Interviewer: The target is a bacterial acetyltransferase: MHLFAKNSAKLTAYCRIIPEQDGVHIGRVLVTEEARGTGFAKKLMAQALTICQQQWQSENVYVQAQAYLQDFYQSLGFKPISEVYLEDGIPHLDMVKGE

The starting minibinder is: SNFSPELEREVDEVLDEYNMSLEDFEEFMRLAARGDPDPAARVRRRSRRRISKRFLDDLADLMEGLFEMGYSYEEAAATFVKFFKGYNRIQ

Here is the predicted structure of the unmutated complex.
Amino acid sequence: MHLFAKNSAKLTAYCRIIPEQDGVHIGRVLVTEEARGTGFAKKLMAQALTICQQQWQSENVYVQAQAYLQDFYQSLGFKPISEVYLEDGIPHLDMVKGE
Amino acid sequence: SNFSPELEREVDEVLDEYNMSLEDFEEFMRLAARGDPDPAARVRRRSRRRISKRFLDDLADLMEGLFEMGYSYEEAAATFVKFFKGYNRIQ
Repeated sequence: MHLFAKNSAKLTAYCRIIPEQDGVHIGRVLVTEEARGTGFAKKLMAQALTICQQQWQSENVYVQAQAYLQDFYQSLGFKPISEVYLEDGIPHLDMVKGE
Repeated sequence: SNFSPELEREVDEVLDEYNMSLEDFEEFMRLAARGDPDPAARVRRRSRRRISKRFLDDLADLMEGLFEMGYSYEEAAATFVKFFKGYNRIQ
């Protein structure tokens, strides 16, 4: 499922919501240059988490996060569930909300 | 197949951040628009440049979403510029 956030009919953020057997995964979180640092990533994630609960009644929501965003995802209630690893040379970790 | 000269310049400037040629981008867009199952893998194999797997996967997912919404090639390319300019510093 593709989810877009808008401000005044302009796209500001995007993510993908992927239902799996172990829960729902949220990936491909993107924010437009103009919308970066304005809270639209948090707004998008709040909307995505609501959809996960309403459409799939999912108890677990997973992200594959860049390591430097760990505090952002923790502010939304996600917790680390892996060590840091490299993907294309960029540090990442897996996180879950609602175990 | 052709964008306005202004948009093409903007696209090319952003593509330089990701080591992707305009030719590869246009092929990627055609593949994505027609529903190719994995345009990221096809372009990575065919390109003479080393293009990040993460970048191409993110691009593929975004383009799929935009074309499902009915965006034209030009609208999708303009949206690419807005999302990927400076994207290596993800918020």

Designer: All structures and mutation effects here are computed, not measured.

Interviewer: Does the binder's first step, Gly65Asn with Lys85Tyr, favour binding or disfavour it?

Designer: It strongly disfavours predicted binding, so the start remains the reference. Gly65, in helix 4, grazes the target's His2 and Phe4, while loop residue Lys85 lies against its Glu33. The variant cannot be placed reliably. Asparagine may crowd the interface, or the lost positive charge may matter.

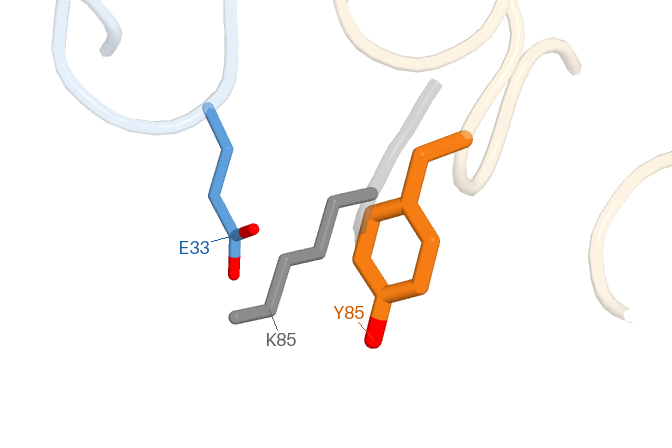
Lys85Tyr near the target's Glu33, with the old side chain gray, the new one orange and target residues blue. These views use one predicted model apiece and draw its polar contacts as dashes; the text counts only contacts that most of the models share.

Interviewer: Evaluate Glu64Thr with Phe83Asp: better binder, worse binder, or equivalent?

Designer: A far worse binder, by prediction, with no dependable pose. Glu64 touches the target's His2. Phe83, in helix 5, nestles among target residues Leu11 to Tyr14 and Leu30 to Thr32. Burying a charge in that largely nonpolar pocket is probably costly, though neither mutation is isolated.

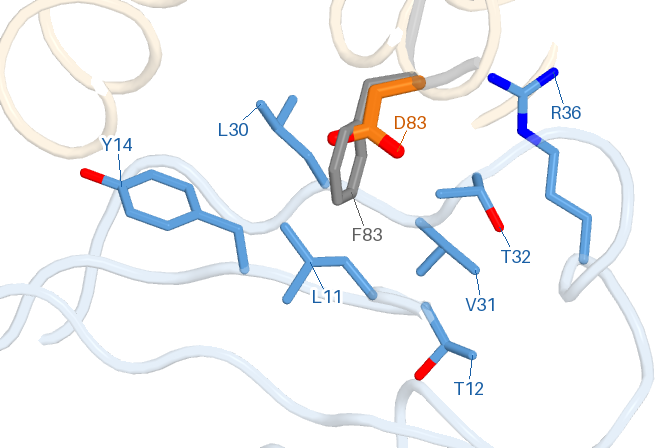
Phe83Asp overlaid on the reference pose, with target residues including Leu11, Tyr14 and Leu30.

Interviewer: Quick sanity check on Leu62Phe with Lys82Glu: gain, loss, or wash?

Designer: A predicted loss. Phe62, in helix 4, keeps leucine's contacts with the target's Phe4, Tyr14 and Leu30, but Phe83 loses Tyr14, perhaps displaced by the extra bulk. Glu82 gives up lysine's contacts with the target's Thr32 and Glu33 and sits near the like charge of its Glu34.

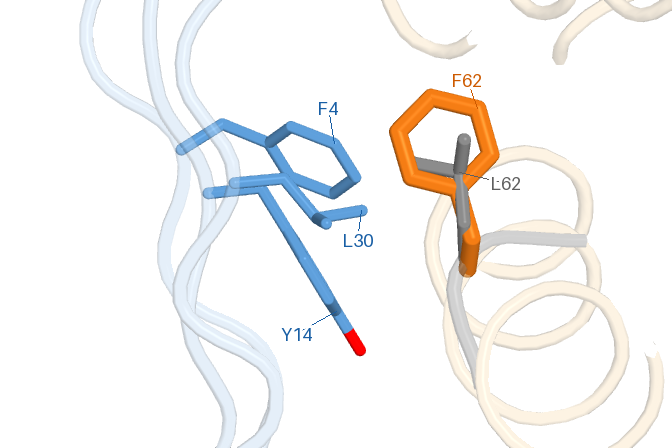
Leu62Phe beside the target's Phe4, Tyr14 and Leu30.

Interviewer: Would Asp57Ser with Lys85Arg make the binder better?

Designer: Probably, yes: predicted binding improves, and this becomes the reference. Arg85 keeps lysine's contacts and adds a salt bridge to the target's Glu33, which may help. Ser57, in helix 4, abandons aspartate's salt bridge to the target's Arg28, and the binder's Asp61 loses its own, so those pairings seem dispensable.

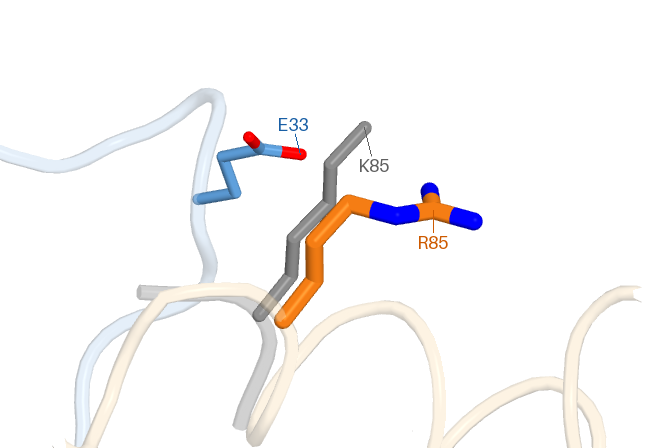
Lys85Arg beside the target's Glu33.

Interviewer: Tell me if Phe83Tyr with Arg85Met compromises binding.

Designer: Yes, predicted binding is badly compromised, and the pose becomes uncertain. Tyrosine adds a hydroxyl that the pocket around Phe83 may have no room for, and methionine cannot pair with the charge on the target's Glu33. Either could contribute.

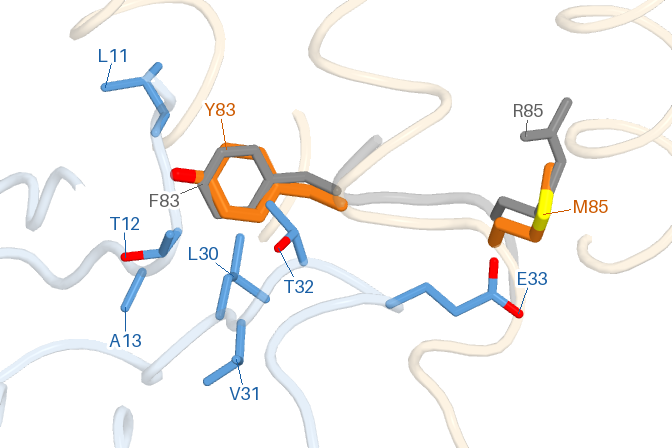
Phe83Tyr and Arg85Met with target residues including Leu11, Leu30 and Glu33.

Interviewer: Does Arg54Thr with Ile90Phe favour binding or disfavour it?

Designer: It favours predicted binding, and both mutations join the reference. Arg54, in helix 4, sits close to the target's Arg28, positive against positive. Threonine removes that repulsion and trades a hydrogen bond to the target's His92 for an extra one to its Asp88, a plausible source of the gain. Phe90 repeats isoleucine's loop contacts with the target's Arg36 and Tyr68. The improvement comes despite Arg85 losing its salt bridge.

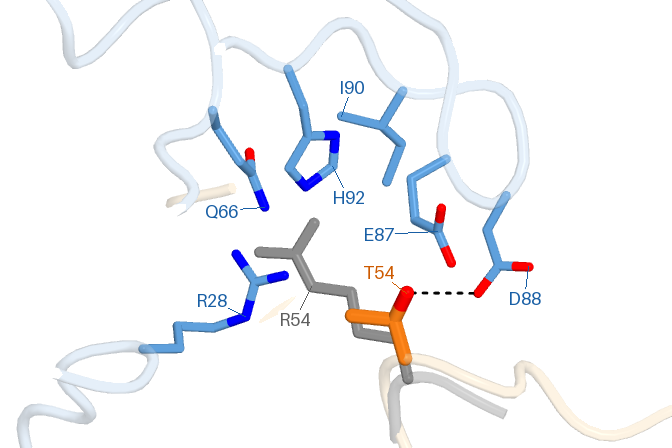
Arg54Thr among target residues including Arg28, Asp88 and His92.

Interviewer: Evaluate Ser52Thr, Leu66Met and Arg85Gln together: better, worse, or equivalent?

Designer: A worse binder, as modelled. Loop residue Ser52 hydrogen-bonds to the target's Asp88, whereas threonine merely touches it. Met66 still meets the target's Phe4, and Gln85 keeps arginine's contacts without its charge. The missing hydrogen bond may explain part of the loss.

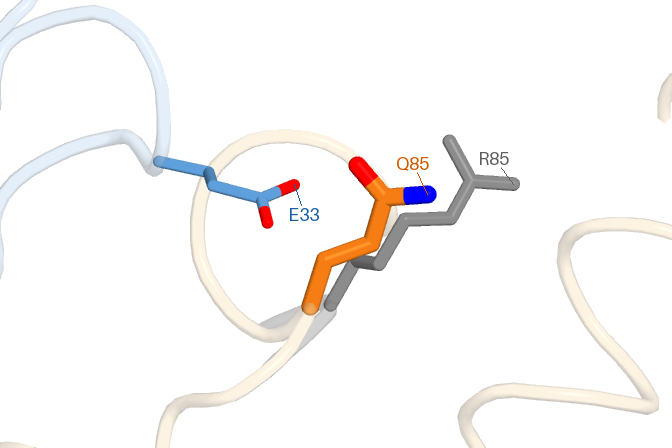
Arg85Gln beside the target's Glu33.

Interviewer: Quick check on Glu13Ala with Lys82Glu: gain, loss, or wash?

Designer: A predicted wash, so the reference stays. Position 13, in helix 1, has no lasting target contact either way. This time Glu82 keeps the contact with the target's Thr32 and the backbone hydrogen bond to its Glu33, which needs no particular side chain. That shifts suspicion for the earlier loss toward Leu62Phe. Arg85 regains its salt bridge without evident benefit.

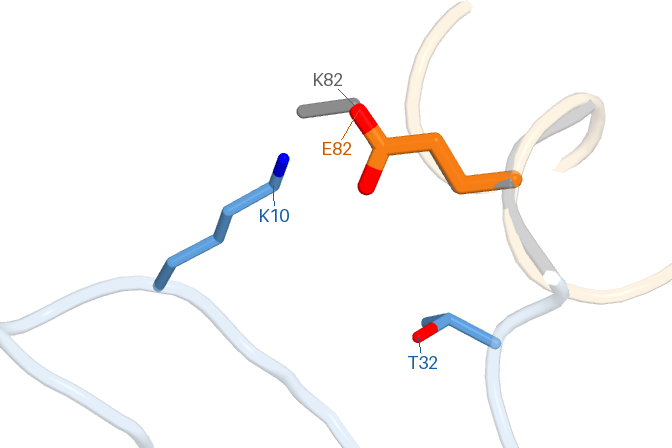
Lys82Glu near the target's Lys10 and Thr32.

Interviewer: Would Ala32Val with Phe83Leu make the binder better?

Designer: Probably not; the prediction looks far worse. The binder's position 32, in helix 2, stays clear of the interface. Leu83 still reaches the target's Leu11 and Leu30 to Thr32, but loses Thr12, Ala13 and Tyr14, and the binder's Leu62 slips off the target's Phe4. Leucine is hydrophobic but apparently cannot fill the pocket as the ring does.

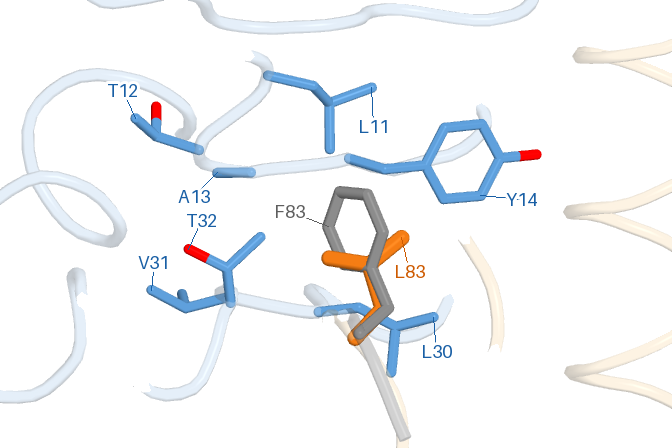
Phe83Leu amid the target's Leu11 to Tyr14 and Leu30 to Thr32.

Interviewer: Tell me if Leu62Met with Arg85Trp compromises binding.

Designer: Yes, binding is predicted to weaken. Met62 retains the target's Phe4 and Tyr14 but loses its Leu30, suggesting that branched leucine fits this patch better. Trp85 preserves arginine's contacts with the target's Glu33 and Arg36 but drops the charge, so it may share responsibility.

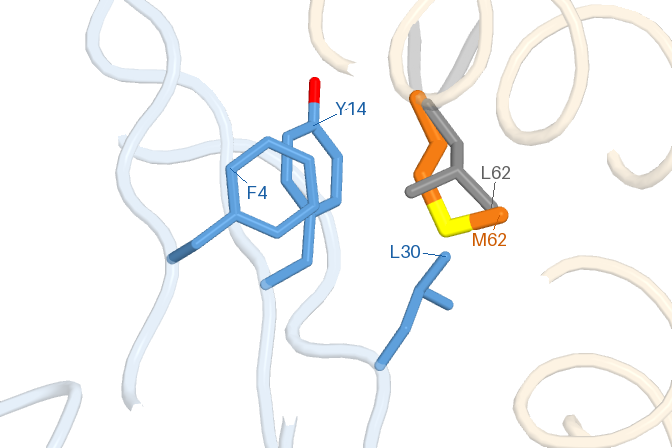
Leu62Met with the target's Phe4, Tyr14 and Leu30.

Interviewer: Do Lys82Asn, Phe84Met and Tyr87Phe together favour binding or disfavour it?

Designer: They disfavour it in the prediction. Asn82 keeps lysine's contacts. Phe84, in helix 5, and Tyr87, in the following loop, both rest against the target's Leu30; Met84 only brushes it, and Phe87 meets the target's Arg28 instead. Uncovering that hydrophobic side chain is a likely cost.

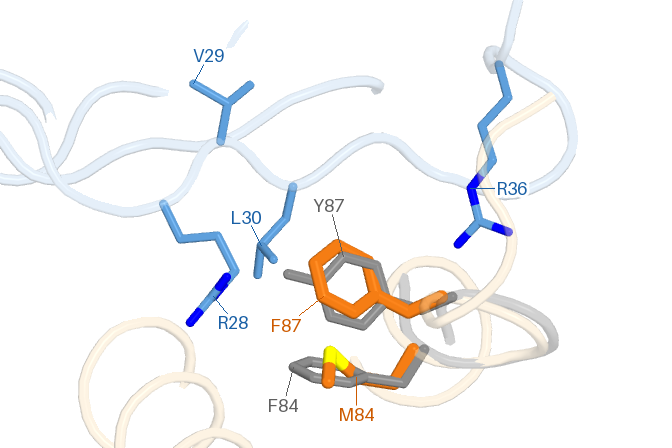
Tyr87Phe and Phe84Met near the target's Arg28, Val29, Leu30 and Arg36.

Interviewer: Evaluate Leu62Gly, Glu68Lys and Lys82Val: better, worse, or equivalent?

Designer: Far worse, by prediction, with no trustworthy placement. Glycine removes the side chain spanning the target's Phe4, Tyr14 and Leu30, and tends to destabilize helices. That makes it my main suspect, but reversing the charge at 68, near the target's His2, or putting β-branched valine into helix 5 could also hurt.

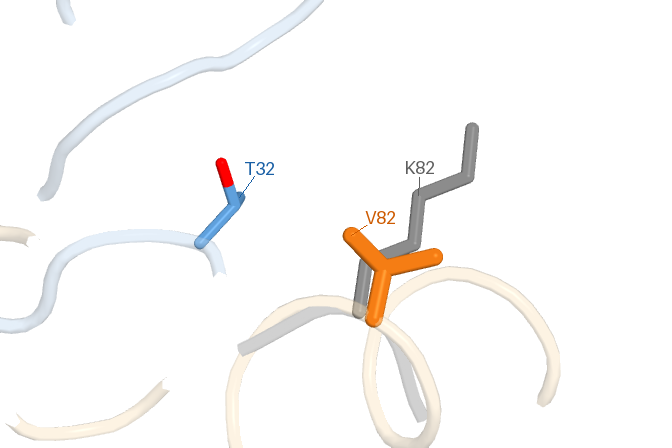
Lys82Val overlaid on the reference pose beside the target's Thr32.

Interviewer: Sanity check on Ala32Val, Ser57Leu and Asp61Ser: gain, loss, or wash?

Designer: A predicted gain, and all three enter the reference. Unlike serine, Leu57 leans on the target's Arg28, whose long side chain offers nonpolar surface. Ser61 gives up aspartate's salt bridge to the target's Arg16 but adds a hydrogen bond to its Tyr14 and touches Arg28. Both could help. Val32 again makes no lasting contact, and its tolerance here points to Phe83Leu as the cause of their earlier joint loss.

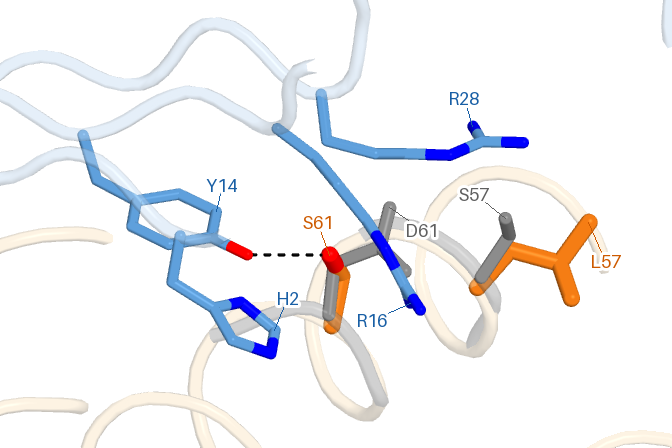
Asp61Ser and Ser57Leu with the target's His2, Tyr14, Arg16 and Arg28.

Interviewer: Would Glu68Gln with Phe83Trp make the binder better?

Designer: Probably not; predicted binding is far worse, and no clear pose emerges. Glu68 only skims the target's His2, whereas Phe83 is closely surrounded. I infer that tryptophan's double ring is too large for the pocket, though glutamine's effect is not separated out.

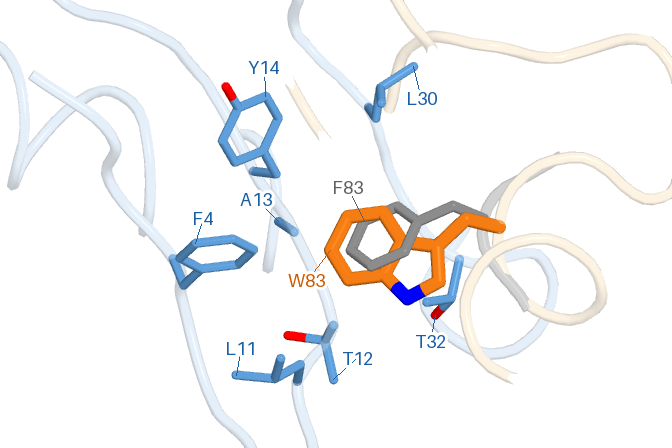
Phe83Trp among target residues including Phe4, Leu11, Tyr14 and Leu30.

Interviewer: Tell me if Met69Arg, Glu75Gln and Phe83Leu compromise binding.

Designer: Yes, severely, in the prediction. Leu83 again loses the target's Thr12, Ala13 and Tyr14, and the binder's Tyr71 lets go of the target's Leu11. Arg69 touches the target's Phe4 as methionine does, while position 75 stays off the interface. The repeated pattern supports an underfilled pocket.

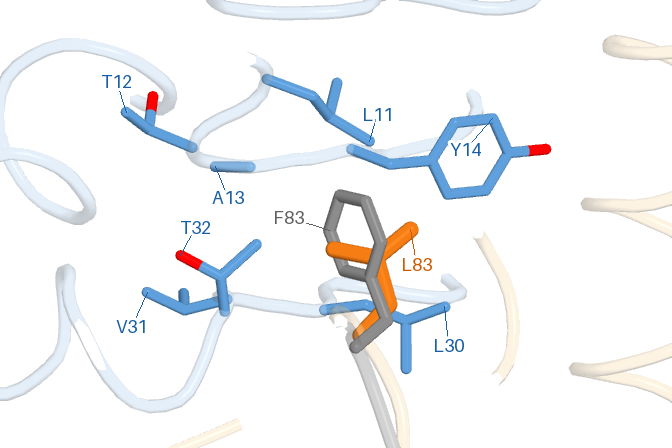
Phe83Leu with target residues including Thr12, Ala13 and Tyr14.

Interviewer: Do Ser61Leu, Glu64Trp and Phe83Met favour binding or disfavour it?

Designer: They strongly disfavour predicted binding, leaving the pose unresolved. Leucine lacks Ser61's hydroxyl for bonding to the target's Tyr14, tryptophan cannot keep the salt bridge Glu64 now makes with the target's Arg16, and flexible methionine replaces the pocket's flat ring. Any of these could matter.

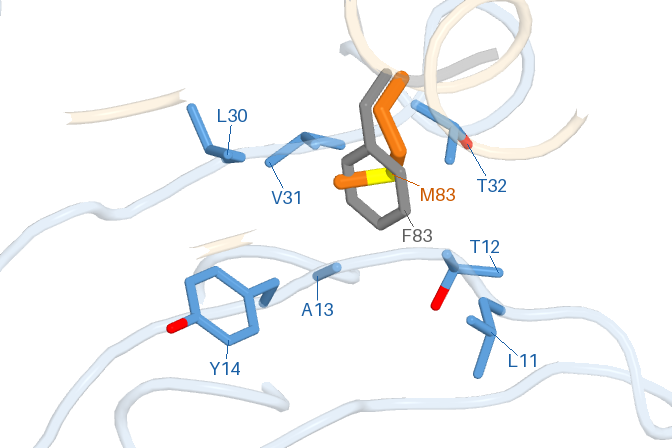
Phe83Met overlaid on the reference pose, with target residues including Leu11, Tyr14 and Leu30.

Interviewer: Evaluate Ser61Tyr, Leu62Tyr and Arg85Gln: better, worse, or equivalent?

Designer: A much worse binder is expected, with no credible placement. Ser61 and Leu62 both sit against the target's Tyr14, so two large rings there could push helix 4 away. Gln85 also removes the positive charge beside the target's Glu33.

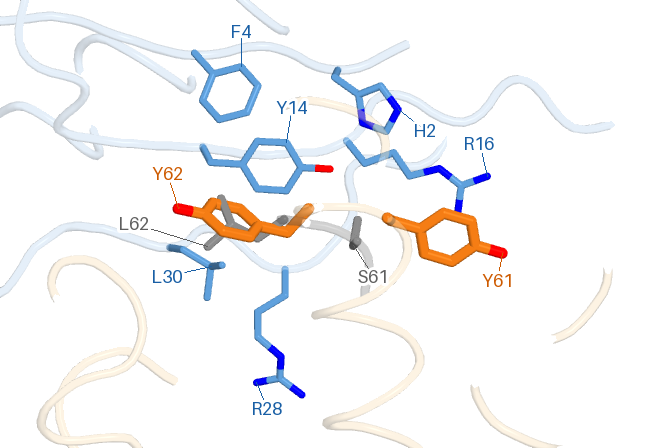
Ser61Tyr and Leu62Tyr with target residues including Phe4, Tyr14, Arg16 and Leu30.

Interviewer: Quick check on Glu68Asp with Phe84Tyr: gain, loss, or wash?

Designer: A large predicted loss. Asp68 still grazes the target's His2 and Tyr84 still meets its Leu30, so their own contacts do not explain it. Elsewhere, Leu57, Asp58 and Ser61 lose packing against the target's Arg28, Leu30 and Tyr14, respectively. Helix 4 may sit less well, despite new hydrogen bonds from Ser61.

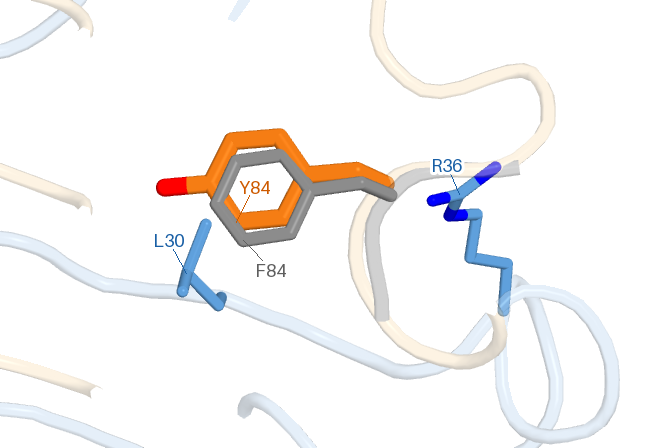
Phe84Tyr near the target's Leu30 and Arg36.

Interviewer: Would Ser61Gly with Glu68Phe make the binder better?

Designer: Probably not; it looks far worse in the prediction. Gly61 keeps the backbone hydrogen bond to the target's Tyr14 but loses serine's other bond and its packing against Tyr14 and Arg28. Phe68 finds no lasting partner, and Leu62 loses the target's Leu30. Smallness alone seems insufficient at 61, although position 68 may contribute.

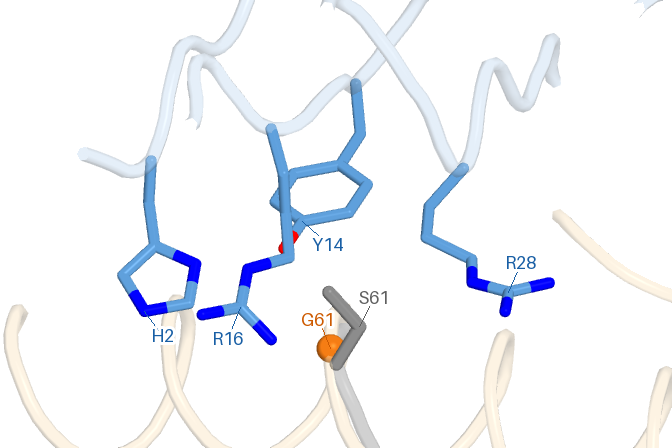
Ser61Gly with the target's His2, Tyr14, Arg16 and Arg28.

Interviewer: Which design comes out best overall?

Designer: The reference carrying Ala32Val, Arg54Thr, Asp57Leu, Asp61Ser, Lys85Arg and Ile90Phe. It has a confidently modelled interface and is predicted to bind far better than the start.

Its sequence is: SNFSPELEREVDEVLDEYNMSLEDFEEFMRLVARGDPDPAARVRRRSRRRISKTFLLDLASLMEGLFEMGYSYEEAAATFVKFFRGYNRFQ

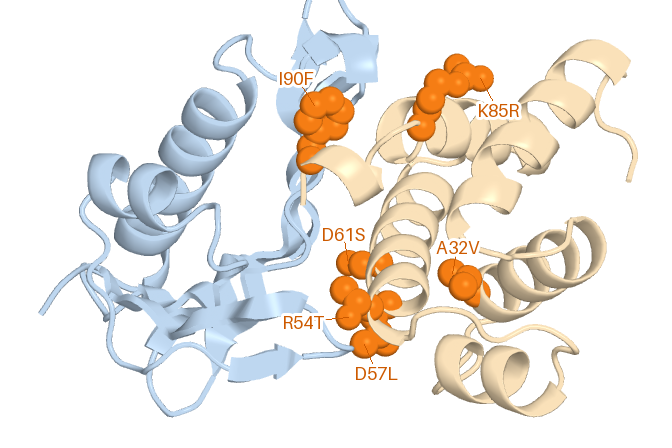
The whole final complex, with the target pale blue, the binder pale orange and side chains that differ from the start as orange spheres.

Interviewer: What does this target want from a binder?

Designer: The predictions favour phenylalanine at binder position 83, filling the pocket between the target's Leu11 to Tyr14 and Leu30 to Thr32. Every step replacing it fares far worse, whether the substitute is smaller, larger or charged. Around it, they favour Leu62 across the target's Phe4, Tyr14 and Leu30, with Phe84 and Tyr87 also covering Leu30.

Along helix 4, they favour uncharged residues at 54, 57 and 61: threonine bonding to the target's Asp88, leucine against its Arg28 and serine bonding to its Tyr14. The binder retains Ser52's hydrogen bond to Asp88, and salt bridges from Asp58 and Glu64 to the target's Arg28 and Arg16. Arginine suits position 85 beside the target's Glu33, although that salt bridge comes and goes.

They argue against a positive charge at 54, and against glycine or bulky rings at 61 and 62. Gly65 and Glu68 are safest left alone, since steps changing them fare badly, though always alongside other suspects. Because the mutations come in groups, all these preferences are inferences.